Engineer: The site includes an exposed methionine right beside the lysine that typically carries biotin. The target is a biotin-dependent enzyme from Bacillota, possibly just one domain of it, and the design is an 82-residue minibinder.

Target: MKYIVTINNQNYEVEVEKGQASVVKTTETAAPSVPPAPVAVQAAPAPAPAQLAAVNGTPAAGTPVPAPMPGTVISIKAQTGQKVQQGEVLVILEAMKMENEITAPVQGVVAQIIAVKGSSVSTGDVLVVIQ

Starting binder: SFAARARLKREIDEVMGMVFYNINQGKIKKAEKAAKDFDDIAADTKDKDEKRMVKILKKLSQKAVREAKKGPGGNFSWHSAQ

How do they meet?

Analyst: That methionine is the target's M96. The binder's first two helices cover it and the surface around P70. The third helix lies against the target's N-terminal strands, and a short binder strand pairs with the first of them. Every structure and effect here is a computed prediction, with no binding measurements behind it.

Engineer: The first trial is D49Y, in the binder's third helix. Is it an upgrade over the starting design, our incumbent?

Analyst: No, it's predicted to be a sideways move. The aspartate only grazes the target's V16, E17 and Q20, and the tyrosine only grazes V16. The ring seems to find little to bury itself against.

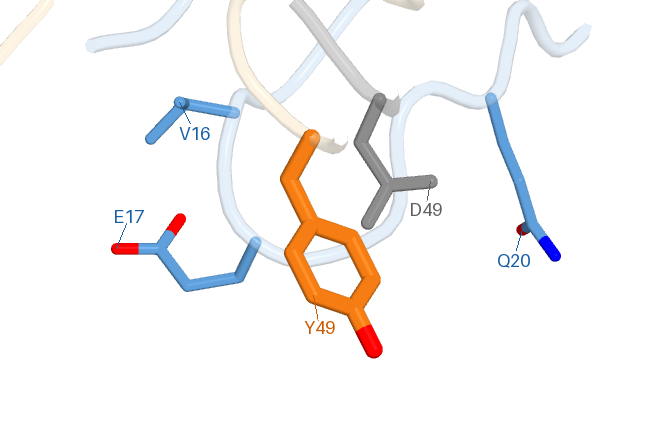
D49Y near the target's V16, E17 and Q20, with the old side chain gray, the new one orange and target residues blue. In every panel, a dashed line is a polar contact in that particular model; some don't hold up in repeat predictions, and the text doesn't count them.

Engineer: Compare A81V, near the binder's C-terminus, with the incumbent. Which binds more tightly?

Analyst: Neither; they look equivalent in the predictions. Both residues contact the target's K2 and share a backbone hydrogen bond with it. Valine also reaches the target's I4, but that apparently adds little.

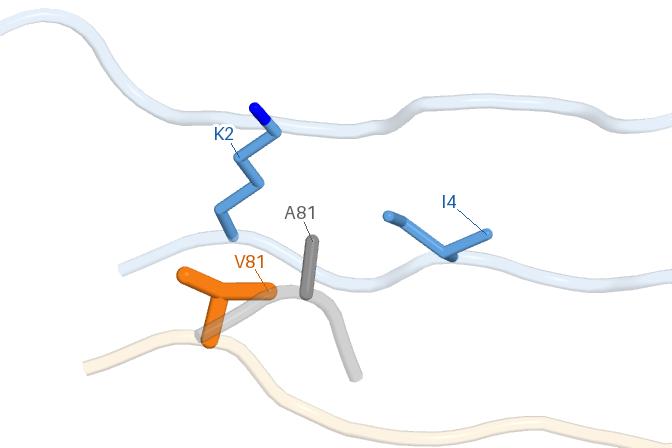
A81V with the target's K2 and I4.

Engineer: Does L57A, in the third helix, make the binder stickier?

Analyst: No, it's predicted to be far less sticky. Leucine rests against the target's Y3 and V14, whereas alanine makes no lasting contact. Shortening the side chain probably leaves a cavity in a hydrophobic patch.

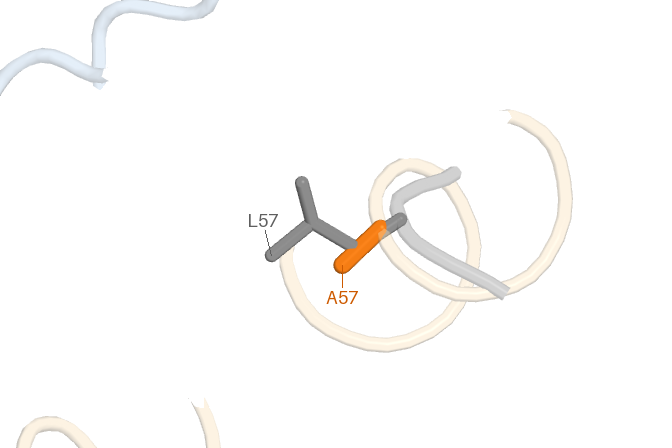
L57A, with the old binder laid onto the new pose and no target residue close enough to draw.

Engineer: What's the verdict on F76W, in the binder's strand?

Analyst: Unfavourable, with weaker predicted binding. Tryptophan keeps phenylalanine's contact with the target's I7 and adds N8, but the binder's neighbouring N75 loses part of its hold on N8. The larger ring may disturb that loop, despite new contacts elsewhere.

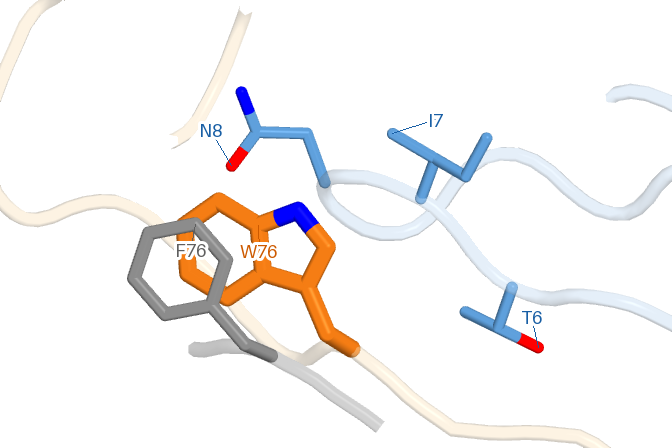
F76W with the target's T6, I7 and N8.

Engineer: Is E67Q, late in the third helix, an upgrade?

Analyst: No, it's modelled as a sideways move. Glutamine, like glutamate, touches the target's I7 and hydrogen-bonds to N8, so the negative charge appears dispensable.

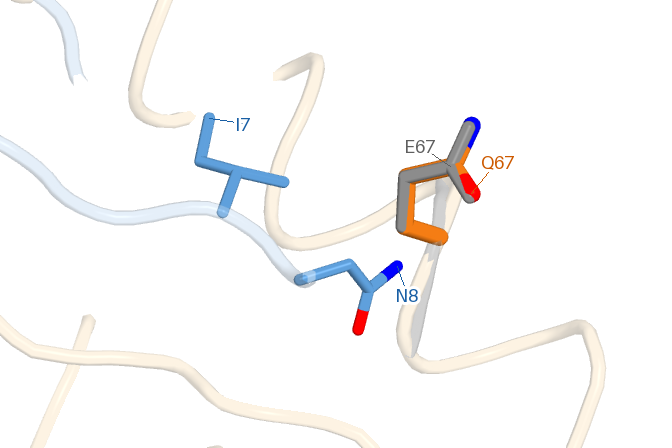
E67Q with the target's I7 and N8, the old binder laid onto the new pose.

Engineer: Which binds more tightly, the incumbent or K30L, in the second helix?

Analyst: The incumbent is predicted to. Lysine lies along the target's M98 and hydrogen-bonds to the backbone of E99. Leucine has no side-chain donor and only brushes M98. The position seems to need both reach and a polar tip.

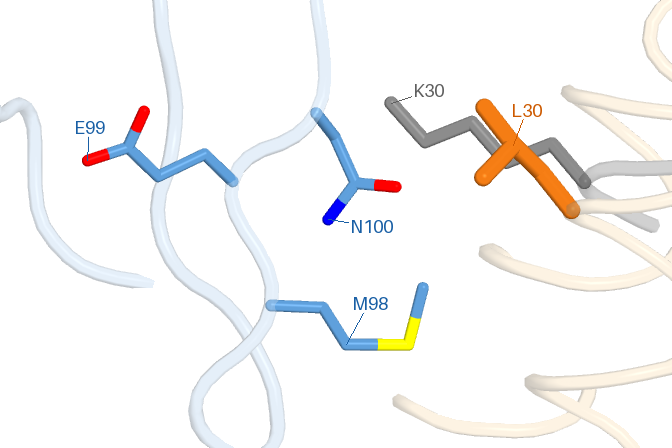
K30L with the target's M98, E99 and N100.

Engineer: Does G17A, in the first helix, make it stickier?

Analyst: No, the prediction is far less sticky. Glycine sits just within reach of the target's P68 and M69. With alanine there is no reliable bound arrangement to inspect. My inference is that the helix passes too close to leave room for even a methyl group.

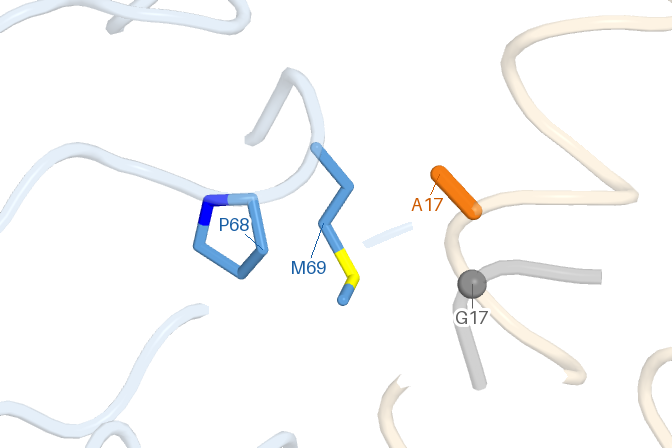
G17A with the target's P68 and M69.

Engineer: What about D47S, in the loop before the third helix?

Analyst: Neutral, with predicted binding about unchanged. Neither aspartate nor serine engages the target consistently. The binder's R52 picks up the target's G19, to no evident benefit.

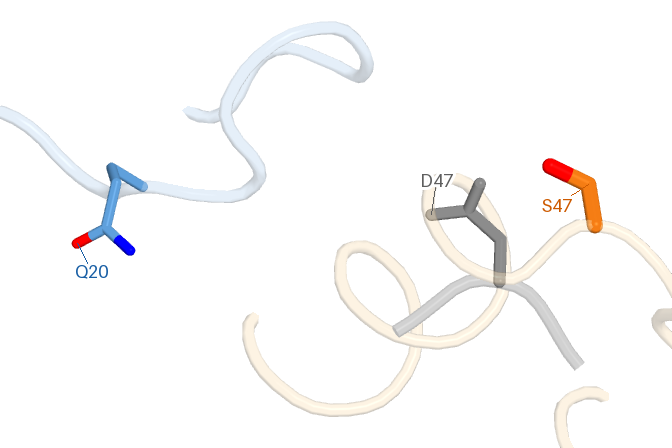
D47S with the target's Q20.

Engineer: Back at binder position 67, is E67D an upgrade?

Analyst: No, the predictions make it a sideways move. The shorter aspartate still touches the target's I7 but drops the hydrogen bond to N8. That bond probably contributes little, perhaps because water can replace it.

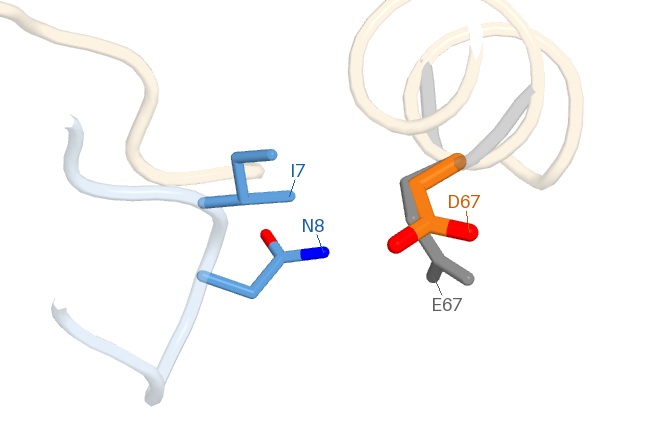
E67D with the target's I7 and N8, the old binder laid onto the new pose.

Engineer: Compare S80Y, at the end of the binder's strand, with the incumbent. Which binds more tightly?

Analyst: The S80Y variant, as modelled. Serine touches the target's Y3, while tyrosine spans both Y3 and M1. The binder's A81 also reaches I4, and its Q82 forms backbone hydrogen bonds with M1 and K2. The ring plausibly covers hydrophobic surface and steadies the end of the strand pairing. This becomes the incumbent.

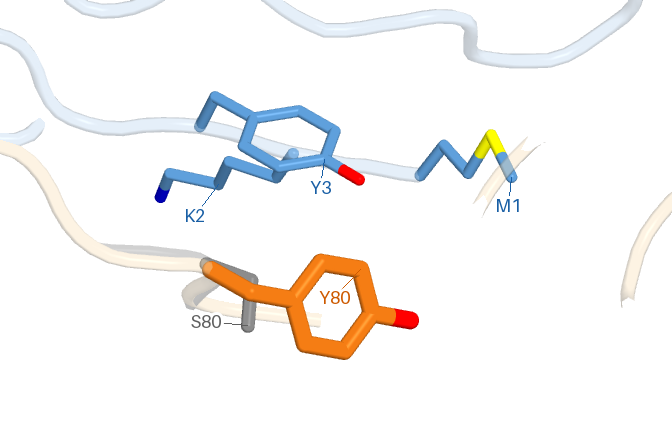
S80Y with the target's M1, K2 and Y3, the old binder laid onto the new pose.

Engineer: With S80Y in place, does D49Y make the binder stickier?

Analyst: No, it's expected to be about equally sticky. Aspartate now contacts the target's G19 and Q20, hydrogen-bonding to the Q20 backbone. Tyrosine moves that bond to G19 and adds contact with A21, which looks like an even exchange.

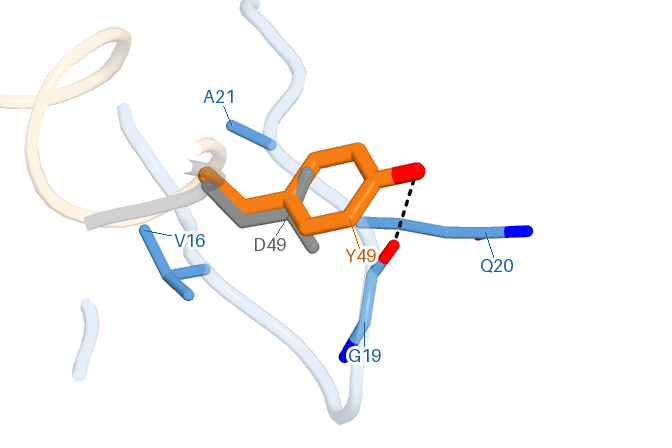
D49Y with the target's V16, G19, Q20 and A21.

Engineer: What's the verdict on N75L, in the loop before the binder's strand?

Analyst: Neutral for predicted binding. Leucine trades asparagine's packing against the target's N8 for T6, keeps a backbone bond to N8 and adds bonds to N9. These bonds use the binder's main chain, which may explain the tolerance.

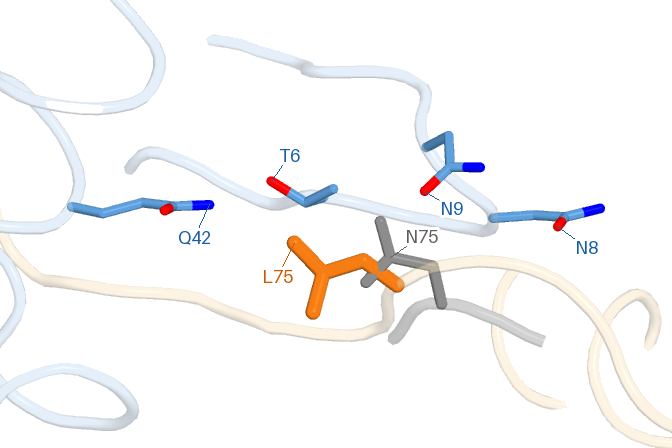
N75L with the target's T6, N8 and N9.

Engineer: Is A64M, in the third helix, an upgrade?

Analyst: No, it's a large predicted downgrade. Both residues touch the target's I7, but with methionine the binder's L60 loses I7 and its R10 loses P70. New contacts appear around the target's M96 and M98, so the extra bulk may be shifting the whole binder out of a snug fit.

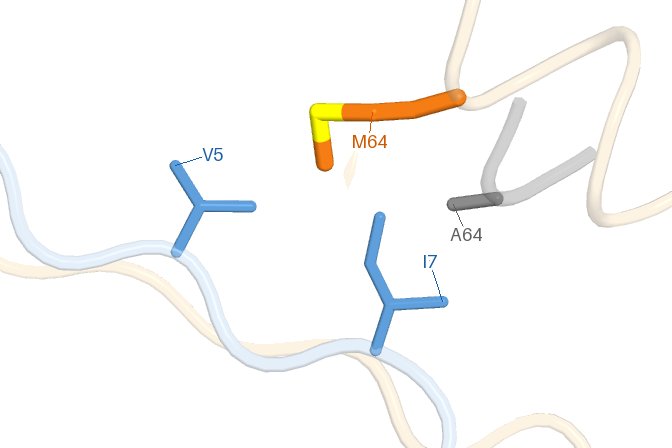
A64M with the target's V5 and I7.

Engineer: Which binds more tightly, the incumbent or E14K, in the first helix?

Analyst: The incumbent, by prediction. Glutamate fits against the target's P70, A95 and M96. Lysine loses A95, and the binder's distant Q82 loses its backbone bond to M1. A long, positively charged side chain may suit this largely nonpolar spot poorly.

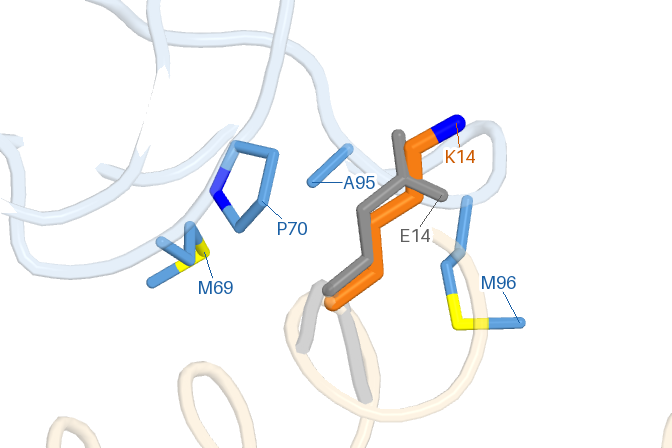
E14K with the target's M69, P70, A95 and M96.

Engineer: Does Y21F, further along that helix, make it stickier?

Analyst: No, it's computed to be less sticky. The ring still meets the target's P68, M69 and I102, but without the hydroxyl, the hydrogen bonds to the E101 and T103 backbone disappear. The binder's N22, K27 and K30 also lose contacts with N100, E101 and M98, respectively. The hydroxyl seems to anchor that neighbourhood.

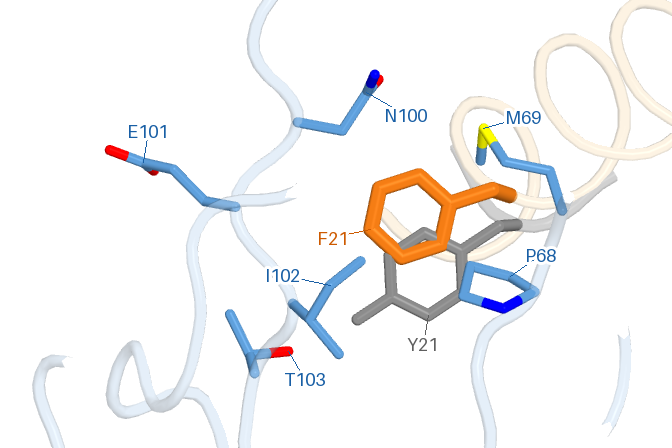
Y21F with the target's P68, M69 and N100 through T103.

Engineer: What's the verdict on E11L, also in the first helix?

Analyst: Favourable: predicted binding improves, and it joins S80Y in the incumbent. Glutamate has no persistent target contact, while leucine lightly touches the target's M96. The binder's E14 gains a hydrogen bond to the M96 backbone, though its A81 and Q82 each give up a contact. A nonpolar neighbour may suit the methionine, but so light a touch only partly explains the gain.

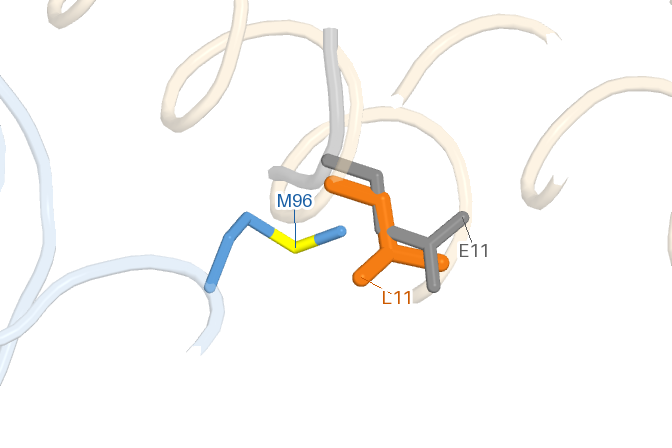
E11L with the target's M96.

Engineer: Is E14Q an upgrade over that incumbent?

Analyst: Yes, a predicted upgrade, and it's carried forward. Glutamine keeps the contacts with the target's P70, A95 and M96, and its backbone hydrogen-bond partner switches from M96 to P70. An amide can donate to a carbonyl, and is generally easier to bury than a charge. Given the lysine result, the spot seems to prefer a neutral polar group.

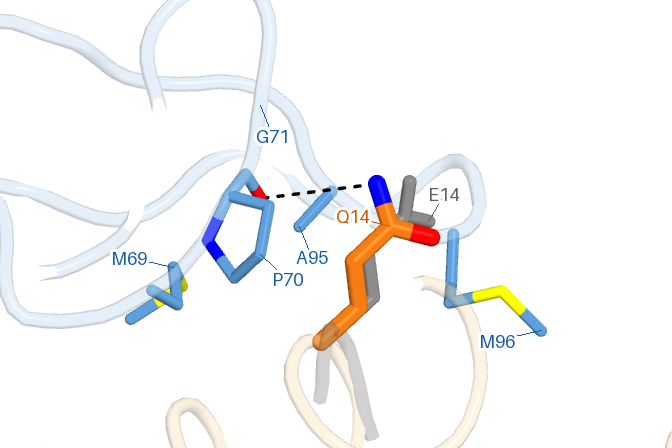
E14Q with the target's M69, P70, G71, A95 and M96.

Engineer: Compare M53Y, in the third helix, with the incumbent. Which binds more tightly?

Analyst: The incumbent is expected to. Methionine nestles among the target's M1, V14 and V16. Tyrosine keeps those, adds Y3 and E15, and hydrogen-bonds to the backbone of M1 and V14. The contacts don't explain the loss, though a rigid ring may fit less comfortably than a flexible chain.

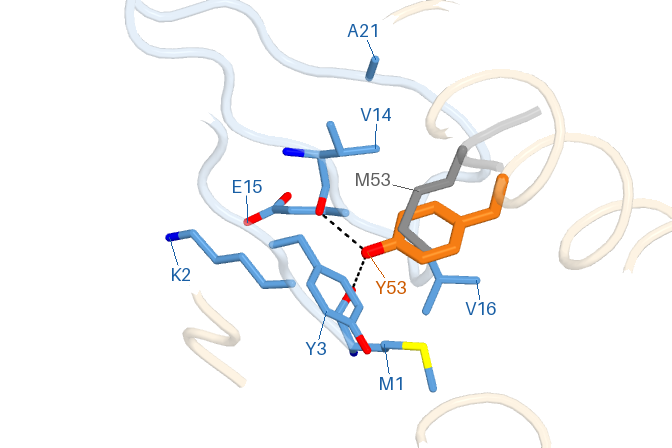
M53Y with the target's M1, Y3, V14, E15 and V16.

Engineer: Which design comes out best overall?

Analyst: S80Y+E11L+E14Q. It's predicted to bind far better than the start, with a confidently modelled interface.

Final binder: SFAARARLKRLIDQVMGMVFYNINQGKIKKAEKAAKDFDDIAADTKDKDEKRMVKILKKLSQKAVREAKKGPGGNFSWHYAQ

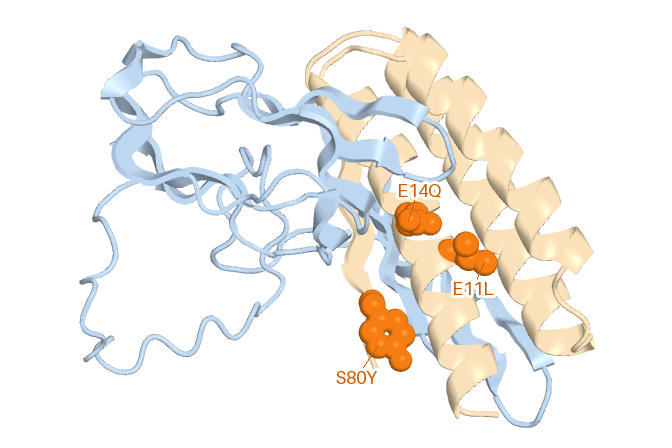
The final complex, with the target pale blue, the binder pale orange and the side chains that differ from the start as orange spheres.

Engineer: So what does this target want from a binder?

Analyst: The predictions favor a close fit on two patches. Around the target's P70 and M96, they favor leucine at binder position 11, a neutral amide at 14 and glycine at 17. The binder's Y21 and K30 combine packing with hydrogen bonds to the target's backbone, and its M18, never edited here, sits between them against M69, M96 and M98.

On the target's N-terminal strands, they favor backbone pairing backed by well-sized side chains on the binder: flexible methionine at 53, leucine at 57, small alanine at 64, phenylalanine at 76 and tyrosine at 80. Binder positions 47, 49, 67, 75 and 81 tolerate the substitutions tried.

The modelled results argue most strongly against adding bulk at 17 or 64, or removing it at 57. They also discourage lysine at 14, losing the polar tips at 21 and 30, and larger side chains at 53 and 76, even when those touch more of the target.